Biochemist: How does an antibody grip a site made largely of small residues and exposed backbone, with a few hydrophobic side chains and scattered charges? That is the problem on this ferredoxin from Actinomycetes.

Target: MTSVTVDPGRCTAYGICVGIHPDVFSIPAGSPVAVVTRDVLTDDDLEDVQEAIRACPAQALTLVED

Starting antibody Fv: VH: EVQLVQSGAEVKKPGESLKISCKGSGYTYKYLLIGWVRQMPGKGLEWMGIILLMSGYARYSPSFQGQVTISADKSITTAYLQWSSLKASDTAMYYCARFDREGRGIVPGLWGQGTLVTVSS VL: DIVMTQTPLSSPVTLGQPASISCRSSQSIVNGYGDNMLSWLQQRPGQPPRLLIYEASNRFSGVPDRFSGSGAGTDFTLKISRVEAEDVGVYYCMQDRYGPYTFGGGTKVEIK

Predicted complex (target, then binder):
Amino acid sequence: MTSVTVDPGRCTAYGICVGIHPDVFSIPAGSPVAVVTRDVLTDDDLEDVQEAIRACPAQALTLVED
Amino acid sequence: EVQLVQSGAEVKKPGESLKISCKGSGYTYKYLLIGWVRQMPGKGLEWMGIILLMSGYARYSPSFQGQVTISADKSITTAYLQWSSLKASDTAMYYCARFDREGRGIVPGLWGQGTLVTVSS
Amino acid sequence: DIVMTQTPLSSPVTLGQPASISCRSSQSIVNGYGDNMLSWLQQRPGQPPRLLIYEASNRFSGVPDRFSGSGAGTDFTLKISRVEAEDVGVYYCMQDRYGPYTFGGGTKVEIK
Repeated sequence: MTSVTVDPGRCTAYGICVGIHPDVFSIPAGSPVAVVTRDVLTDDDLEDVQEAIRACPAQALTLVED
Repeated sequence: EVQLVQSGAEVKKPGESLKISCKGSGYTYKYLLIGWVRQMPGKGLEWMGIILLMSGYARYSPSFQGQVTISADKSITTAYLQWSSLKASDTAMYYCARFDREGRGIVPGLWGQGTLVTVSS
Repeated sequence: DIVMTQTPLSSPVTLGQPASISCRSSQSIVNGYGDNMLSWLQQRPGQPPRLLIYEASNRFSGVPDRFSGSGAGTDFTLKISRVEAEDVGVYYCMQDRYGPYTFGGGTKVEIK
């Protein structure tokens, strides 16, 4: 089981991750940081999520494997 | 040579629509972020919003949400700022800025020349 | 929203003398790495803004070394060690720790 987390202490909410994968990441109104909206990633999610991790300027995103 | 080139000055009447542009040239950049900044006459700078060109995902500062539209055409590396119905209070200089990676963040390292928008009856 | 307060509003300076500009944020703008998410911009008369300093103290490429930034947390300072005629303009601090990103009100540097 694979998920992704956003570190709220690092995230500056520029929105690159949301732009890459809007089904997994969101910046809700009033949120100072990005949040994850899909608890468990599908195999189809992984390529774009890994791209979002590489592209995040604050390096705030981490894959978590169980 | 890397540049941001904005469209020319505009003189408009209240109620008219307007779309101004900010075109990047001299490179290809997958994660290009462009921000728009307003400067009212004699006043300071205000962020209006930012857009990721590759996806068209835009985020707005709260006071500009619903007041303008920020959009992009990634095929020509261009961001747009658009009003459906201009007001006299929209009279201002509008700048675009490109965010560049520096250290563990990104910074507005490149600025367009500005587009003066004048709205008067 | 994080309020950025600059002082002074105007700084008349004799050519060749130092200038010092203060910026205070309404809350800490430090990230989880310990970086201060503060930039300084210069706007010369009739020109677009230009980035001078990022992360409180790092000079951006092409910026002369007479410009220096210092501070941490909520209190930040931009210094110009010897003001030249080309340094006339308005200086803005900016935070990008938390959206919406915000500018200070500006400090006008002028030659007296």

Structural biologist: Every structure and binding effect we discuss is a computed prediction, not a measurement. H: and L: mark the antibody's heavy and light chains, each numbered sequentially, and unprefixed residues belong to the target. Each round makes a replacement in the incumbent, the best design so far.

Biochemist: Round one is H:Arg101Phe, in CDR-H3. What happens?

Structural biologist: The arginine rests against Pro57. Predicted binding is essentially unchanged, so the start remains the incumbent. Phenylalanine meets the same proline, suggesting that this contact needs no positive charge.

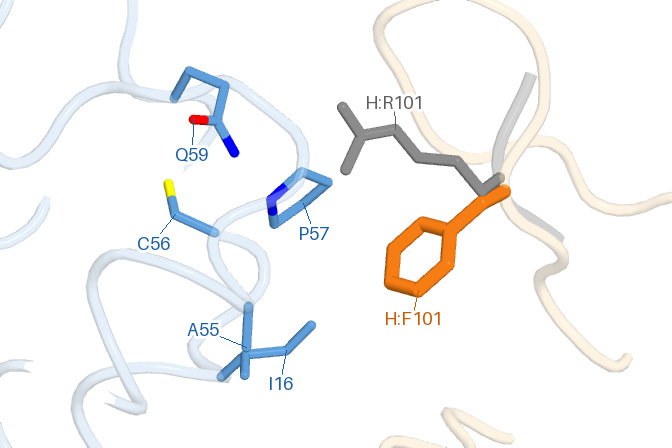
H:Arg101Phe is shown near Ala55 and Pro57, with the old side chain gray, the new one orange and target residues blue. Throughout, dashed lines are the polar contacts of just the one model drawn; the description keeps to bonds found in a majority of the models.

Biochemist: What about H:Tyr31Arg, in CDR-H1?

Structural biologist: The tyrosine lies against the helical residues Ile20, Glu51 and Ala55, and hydrogen-bonds to Glu51. Predicted affinity falls sharply, and no reliable pose emerges. Arginine could in principle pair with the glutamate, but probably cannot replace the ring's broad packing surface.

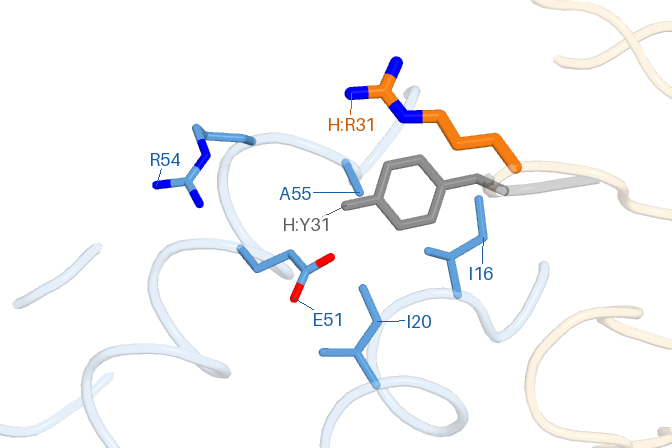
H:Tyr31Arg is overlaid on the earlier pose near Ile20, Glu51 and Ala55.

Biochemist: And H:Tyr57Leu, in CDR-H2?

Structural biologist: This tyrosine covers Gly15, Val18 and Gly19. The variant is predicted to bind far more weakly and cannot be placed with confidence. Glycines leave backbone exposed, which a flat ring probably covers better than branched leucine.

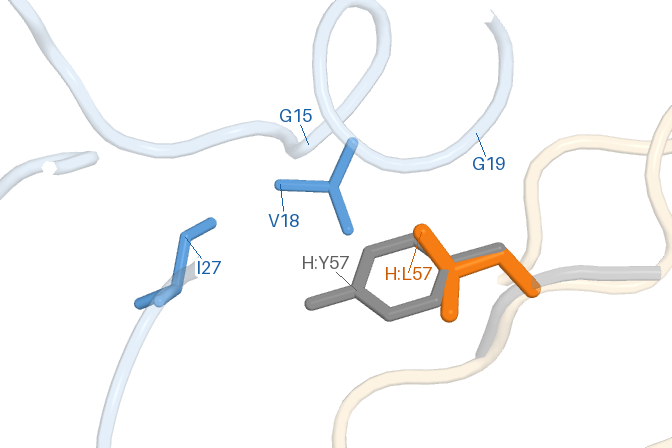
H:Tyr57Leu is overlaid on the earlier pose near Gly15, Val18 and Gly19.

Biochemist: How does H:Ile106Trp fare, in CDR-H3?

Structural biologist: The isoleucine touches Tyr14 and Pro57. The modelled interaction gets weaker. The pose is uncertain, but the indole may be too bulky for that space.

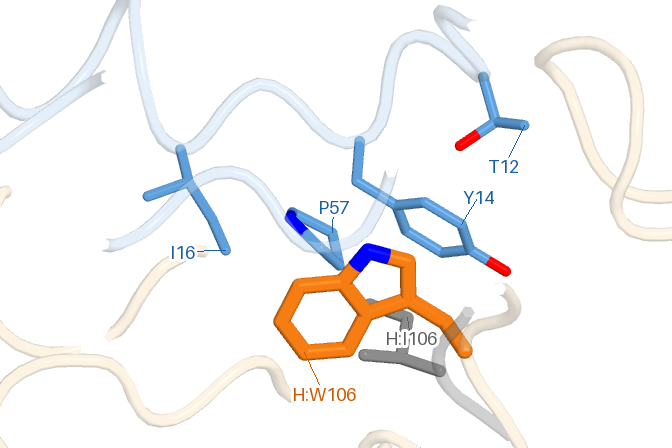
H:Ile106Trp is overlaid on the earlier pose near Tyr14 and Pro57.

Biochemist: What does H:Ser55Trp do, in CDR-H2?

Structural biologist: The serine sits against Gly19. Predicted binding is greatly reduced, with no dependable structure to inspect. A position so close to the helix probably lacks room for tryptophan.

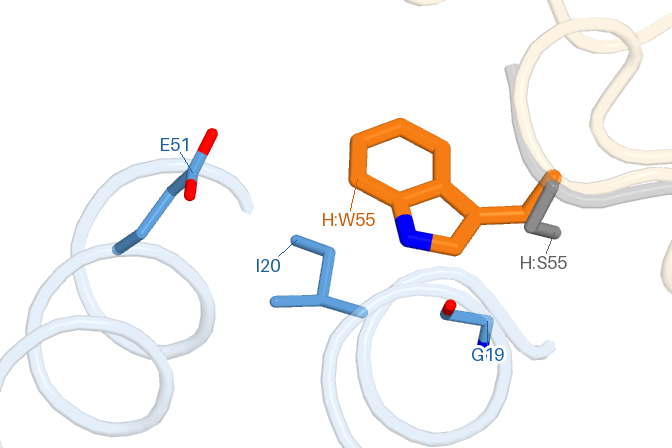
H:Ser55Trp is overlaid on the earlier pose near Gly19 and Ile20.

Biochemist: What about H:Arg101Tyr?

Structural biologist: The incumbent still has arginine against Pro57. Predicted affinity rises, and this variant becomes the incumbent. Tyrosine keeps the proline contact, leans on Ala55 and hydrogen-bonds to that alanine's backbone. Since phenylalanine makes little difference, the hydroxyl is the likely source of the gain.

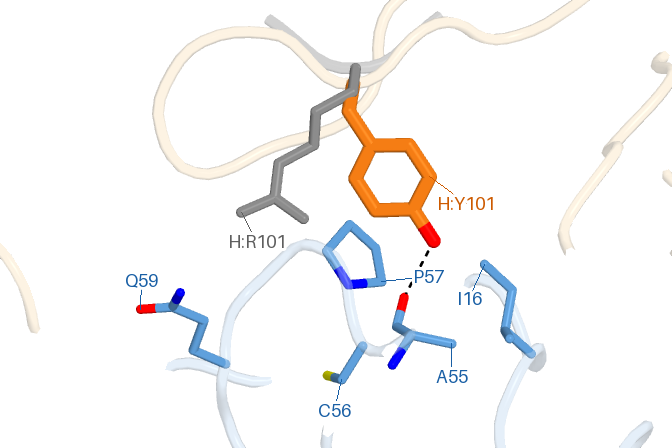
H:Arg101Tyr is shown with Ala55 and Pro57.

Biochemist: And H:Arg59Tyr, in CDR-H2?

Structural biologist: The arginine hydrogen-bonds to the Ala13 backbone and lies along Ile27. The modelled interaction gets much weaker, and the pose is unreliable. A rigid ring probably cannot reach that backbone as a long, flexible donor can.

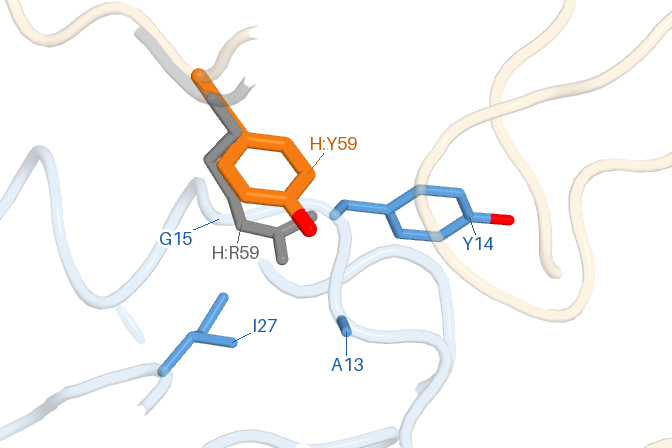
H:Arg59Tyr is shown with Ala13 and Ile27.

Biochemist: What comes of H:Ser55Thr?

Structural biologist: The serine's contact is Gly19. Predicted affinity stays about level, so serine remains. Threonine keeps the contact and adds a hydrogen bond to the Gly19 backbone. It seems small enough to fit, though the bond may only repay the cost of displacing water.

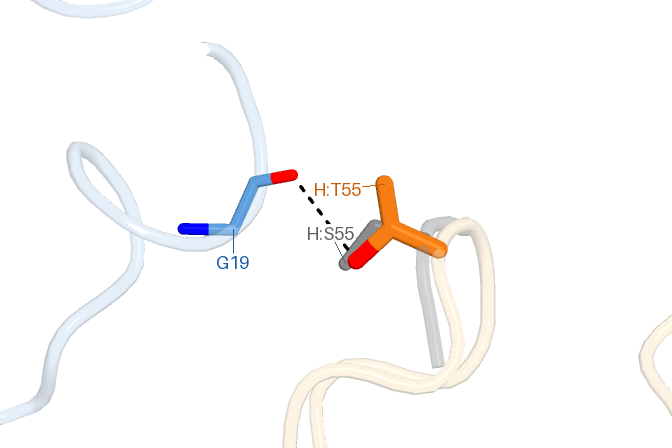
H:Ser55Thr is shown beside Gly19.

Biochemist: How about H:Tyr101Ile?

Structural biologist: The tyrosine spans Ala55 and Pro57, bonding to the alanine's backbone. The replacement is predicted to diminish binding. Isoleucine loses Ala55 and only grazes Pro57. Although H:Tyr31 gains contact with Ile16, Tyr14 loses its packing against H:Leu33, H:Ile50 and H:Phe99. The shorter side chain apparently cannot span the patch, and the neighbouring fit may suffer too.

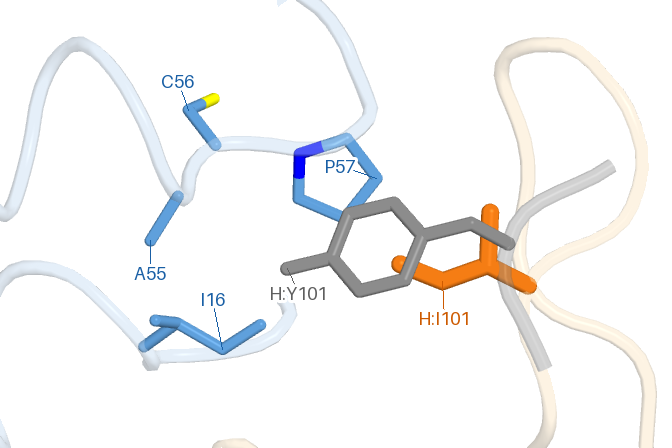
H:Tyr101Ile is shown with Ile16, Ala55 and Pro57.

Biochemist: What does H:Arg59Lys do?

Structural biologist: The arginine bridges the Ala13 backbone and Ile27. Predicted affinity falls, so arginine stays. Lysine makes both of those contacts, leaving the difference unexplained. Positive charge alone appears insufficient.

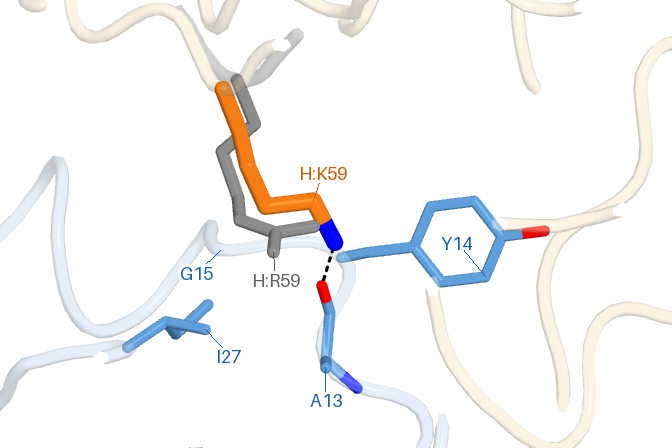
H:Arg59Lys is shown with Ala13 and Ile27.

Biochemist: And L:Gly32Leu, in CDR-L1?

Structural biologist: The glycine shares a backbone-to-backbone hydrogen bond with Gly9. Predicted binding drops steeply, and no trustworthy pose is found. A side chain may obstruct that close approach, or disfavor a loop shape that glycine adopts easily.

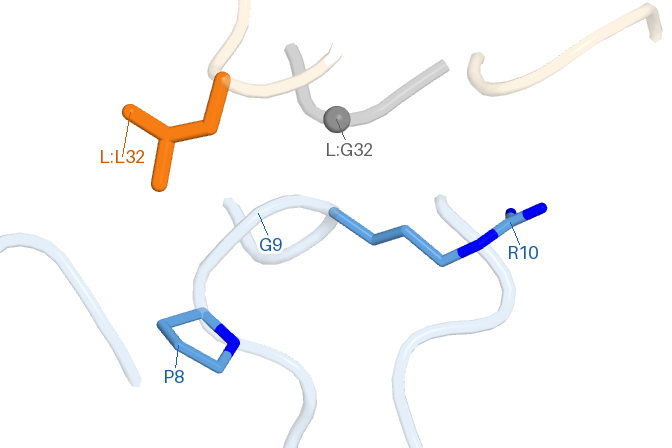
L:Gly32Leu is shown with Pro8, Gly9 and Arg10.

Biochemist: What happens with H:Ile106Val?

Structural biologist: The isoleucine rests on Tyr14 and Pro57. The variant is predicted to bind more tightly and becomes the incumbent. Valine keeps both contacts, while H:Tyr31 picks up Ile16. Having one carbon fewer may let the surfaces settle closer, consistent with the tryptophan result here.

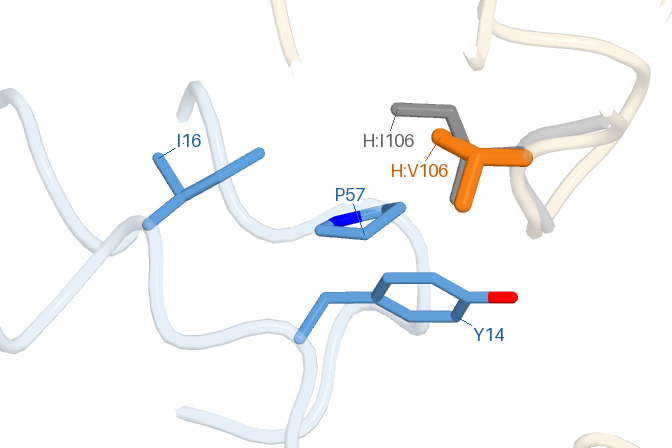
H:Ile106Val is shown with Tyr14, Ile16 and Pro57.

Biochemist: How does L:Gly32Gln fare?

Structural biologist: The glycine's backbone pairs with that of Gly9. The modelled interaction gets far weaker. Glutamine finds no stable partner on the target, and H:Leu33 and H:Phe99 lose contact with Tyr14. With both polar and hydrophobic replacements disfavored, the position probably needs glycine's size or flexibility.

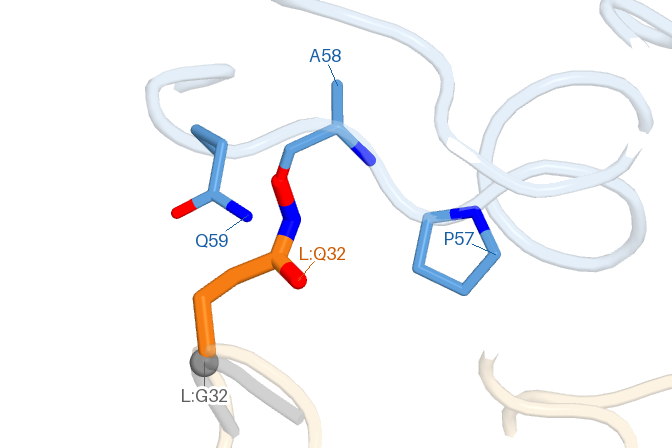
L:Gly32Gln is shown near Pro57, Ala58 and Gln59, with the old binder overlaid on the new pose.

Biochemist: And its neighbour, L:Asn31Thr?

Structural biologist: The asparagine only brushes Gly9. Predicted binding is improved, making this the incumbent. Threonine lightly touches Gly9, Arg10 and Thr12, while L:Tyr33 loses hydrogen bonds to the Ala58 and Gln59 backbones. These contacts do not explain the gain, though branched threonine might help shape the loop.

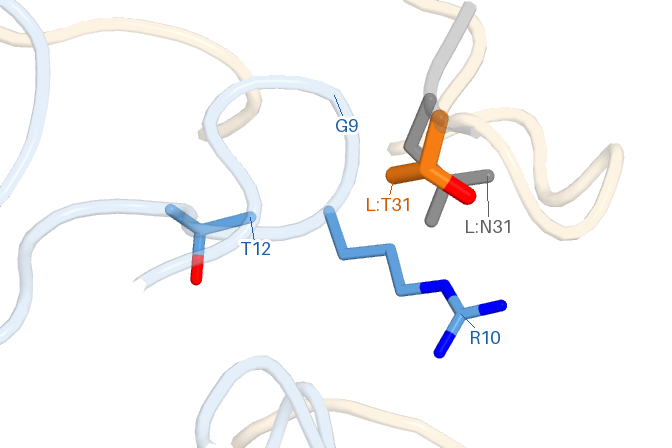
L:Asn31Thr is shown with Gly9, Arg10 and Thr12.

Biochemist: What about H:Val106Ile?

Structural biologist: The valine contacts Tyr14 and Pro57. Restoring isoleucine reduces predicted binding, so valine stays. Isoleucine touches the same pair, which again suggests a subtle preference for less bulk.

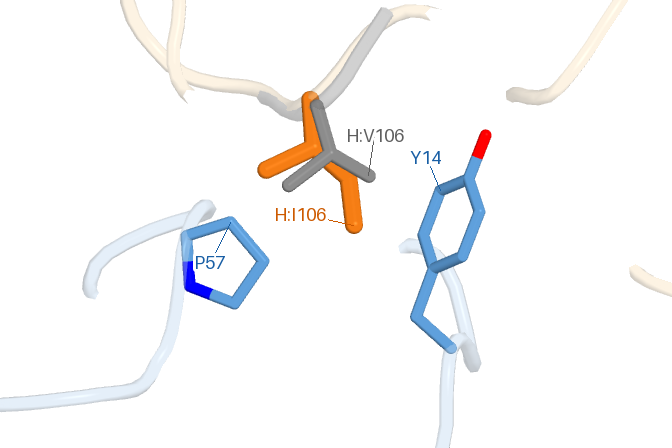
H:Val106Ile is shown with Tyr14 and Pro57.

Biochemist: Which design ranks highest overall?

Structural biologist: The one carrying H:Arg101Tyr, H:Ile106Val and L:Asn31Thr. It is predicted to bind far more tightly than the start, with a confidently modelled interface.

Its sequence: VH: EVQLVQSGAEVKKPGESLKISCKGSGYTYKYLLIGWVRQMPGKGLEWMGIILLMSGYARYSPSFQGQVTISADKSITTAYLQWSSLKASDTAMYYCARFDYEGRGVVPGLWGQGTLVTVSS VL: DIVMTQTPLSSPVTLGQPASISCRSSQSIVTGYGDNMLSWLQQRPGQPPRLLIYEASNRFSGVPDRFSGSGAGTDFTLKISRVEAEDVGVYYCMQDRYGPYTFGGGTKVEIK

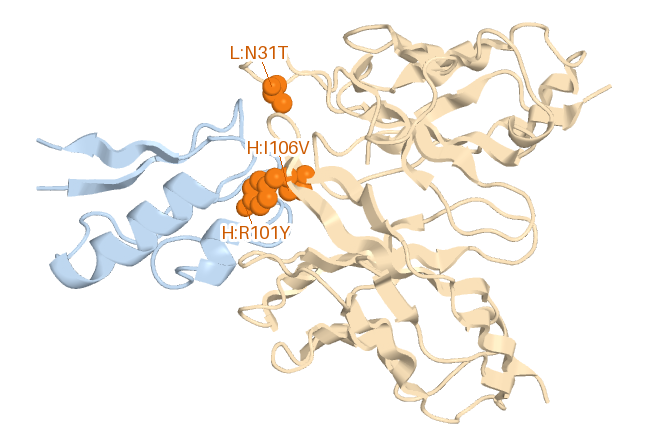
The whole final complex shows the target in pale blue, the binder in pale orange and side chains that differ from the start as orange spheres.

Biochemist: So what does this target want from a binder?

Structural biologist: The predictions favor close packing combined with hydrogen bonds to the target's backbone. Tyr14 is surrounded by H:Leu33, H:Ile50, H:Phe99, H:Val106, L:Asp96 and L:Tyr101. L:Arg97 and L:Tyr101 bond to the backbone of the loop carrying it, and H:Lys30 forms a salt bridge with Glu51. Of those positions, only H:106 is varied here, and it prefers compact valine.

Elsewhere, they favor tyrosine at H:31 against the helices, at H:57 over the glycines, and at H:101, where its hydroxyl can reach the Ala55 backbone. They also favor arginine at H:59, a small residue at H:55, threonine at L:31 and glycine at L:32. They argue against tryptophan at H:55 or H:106, against trading those tyrosines for non-aromatic residues, and against assuming that lysine can stand in for arginine.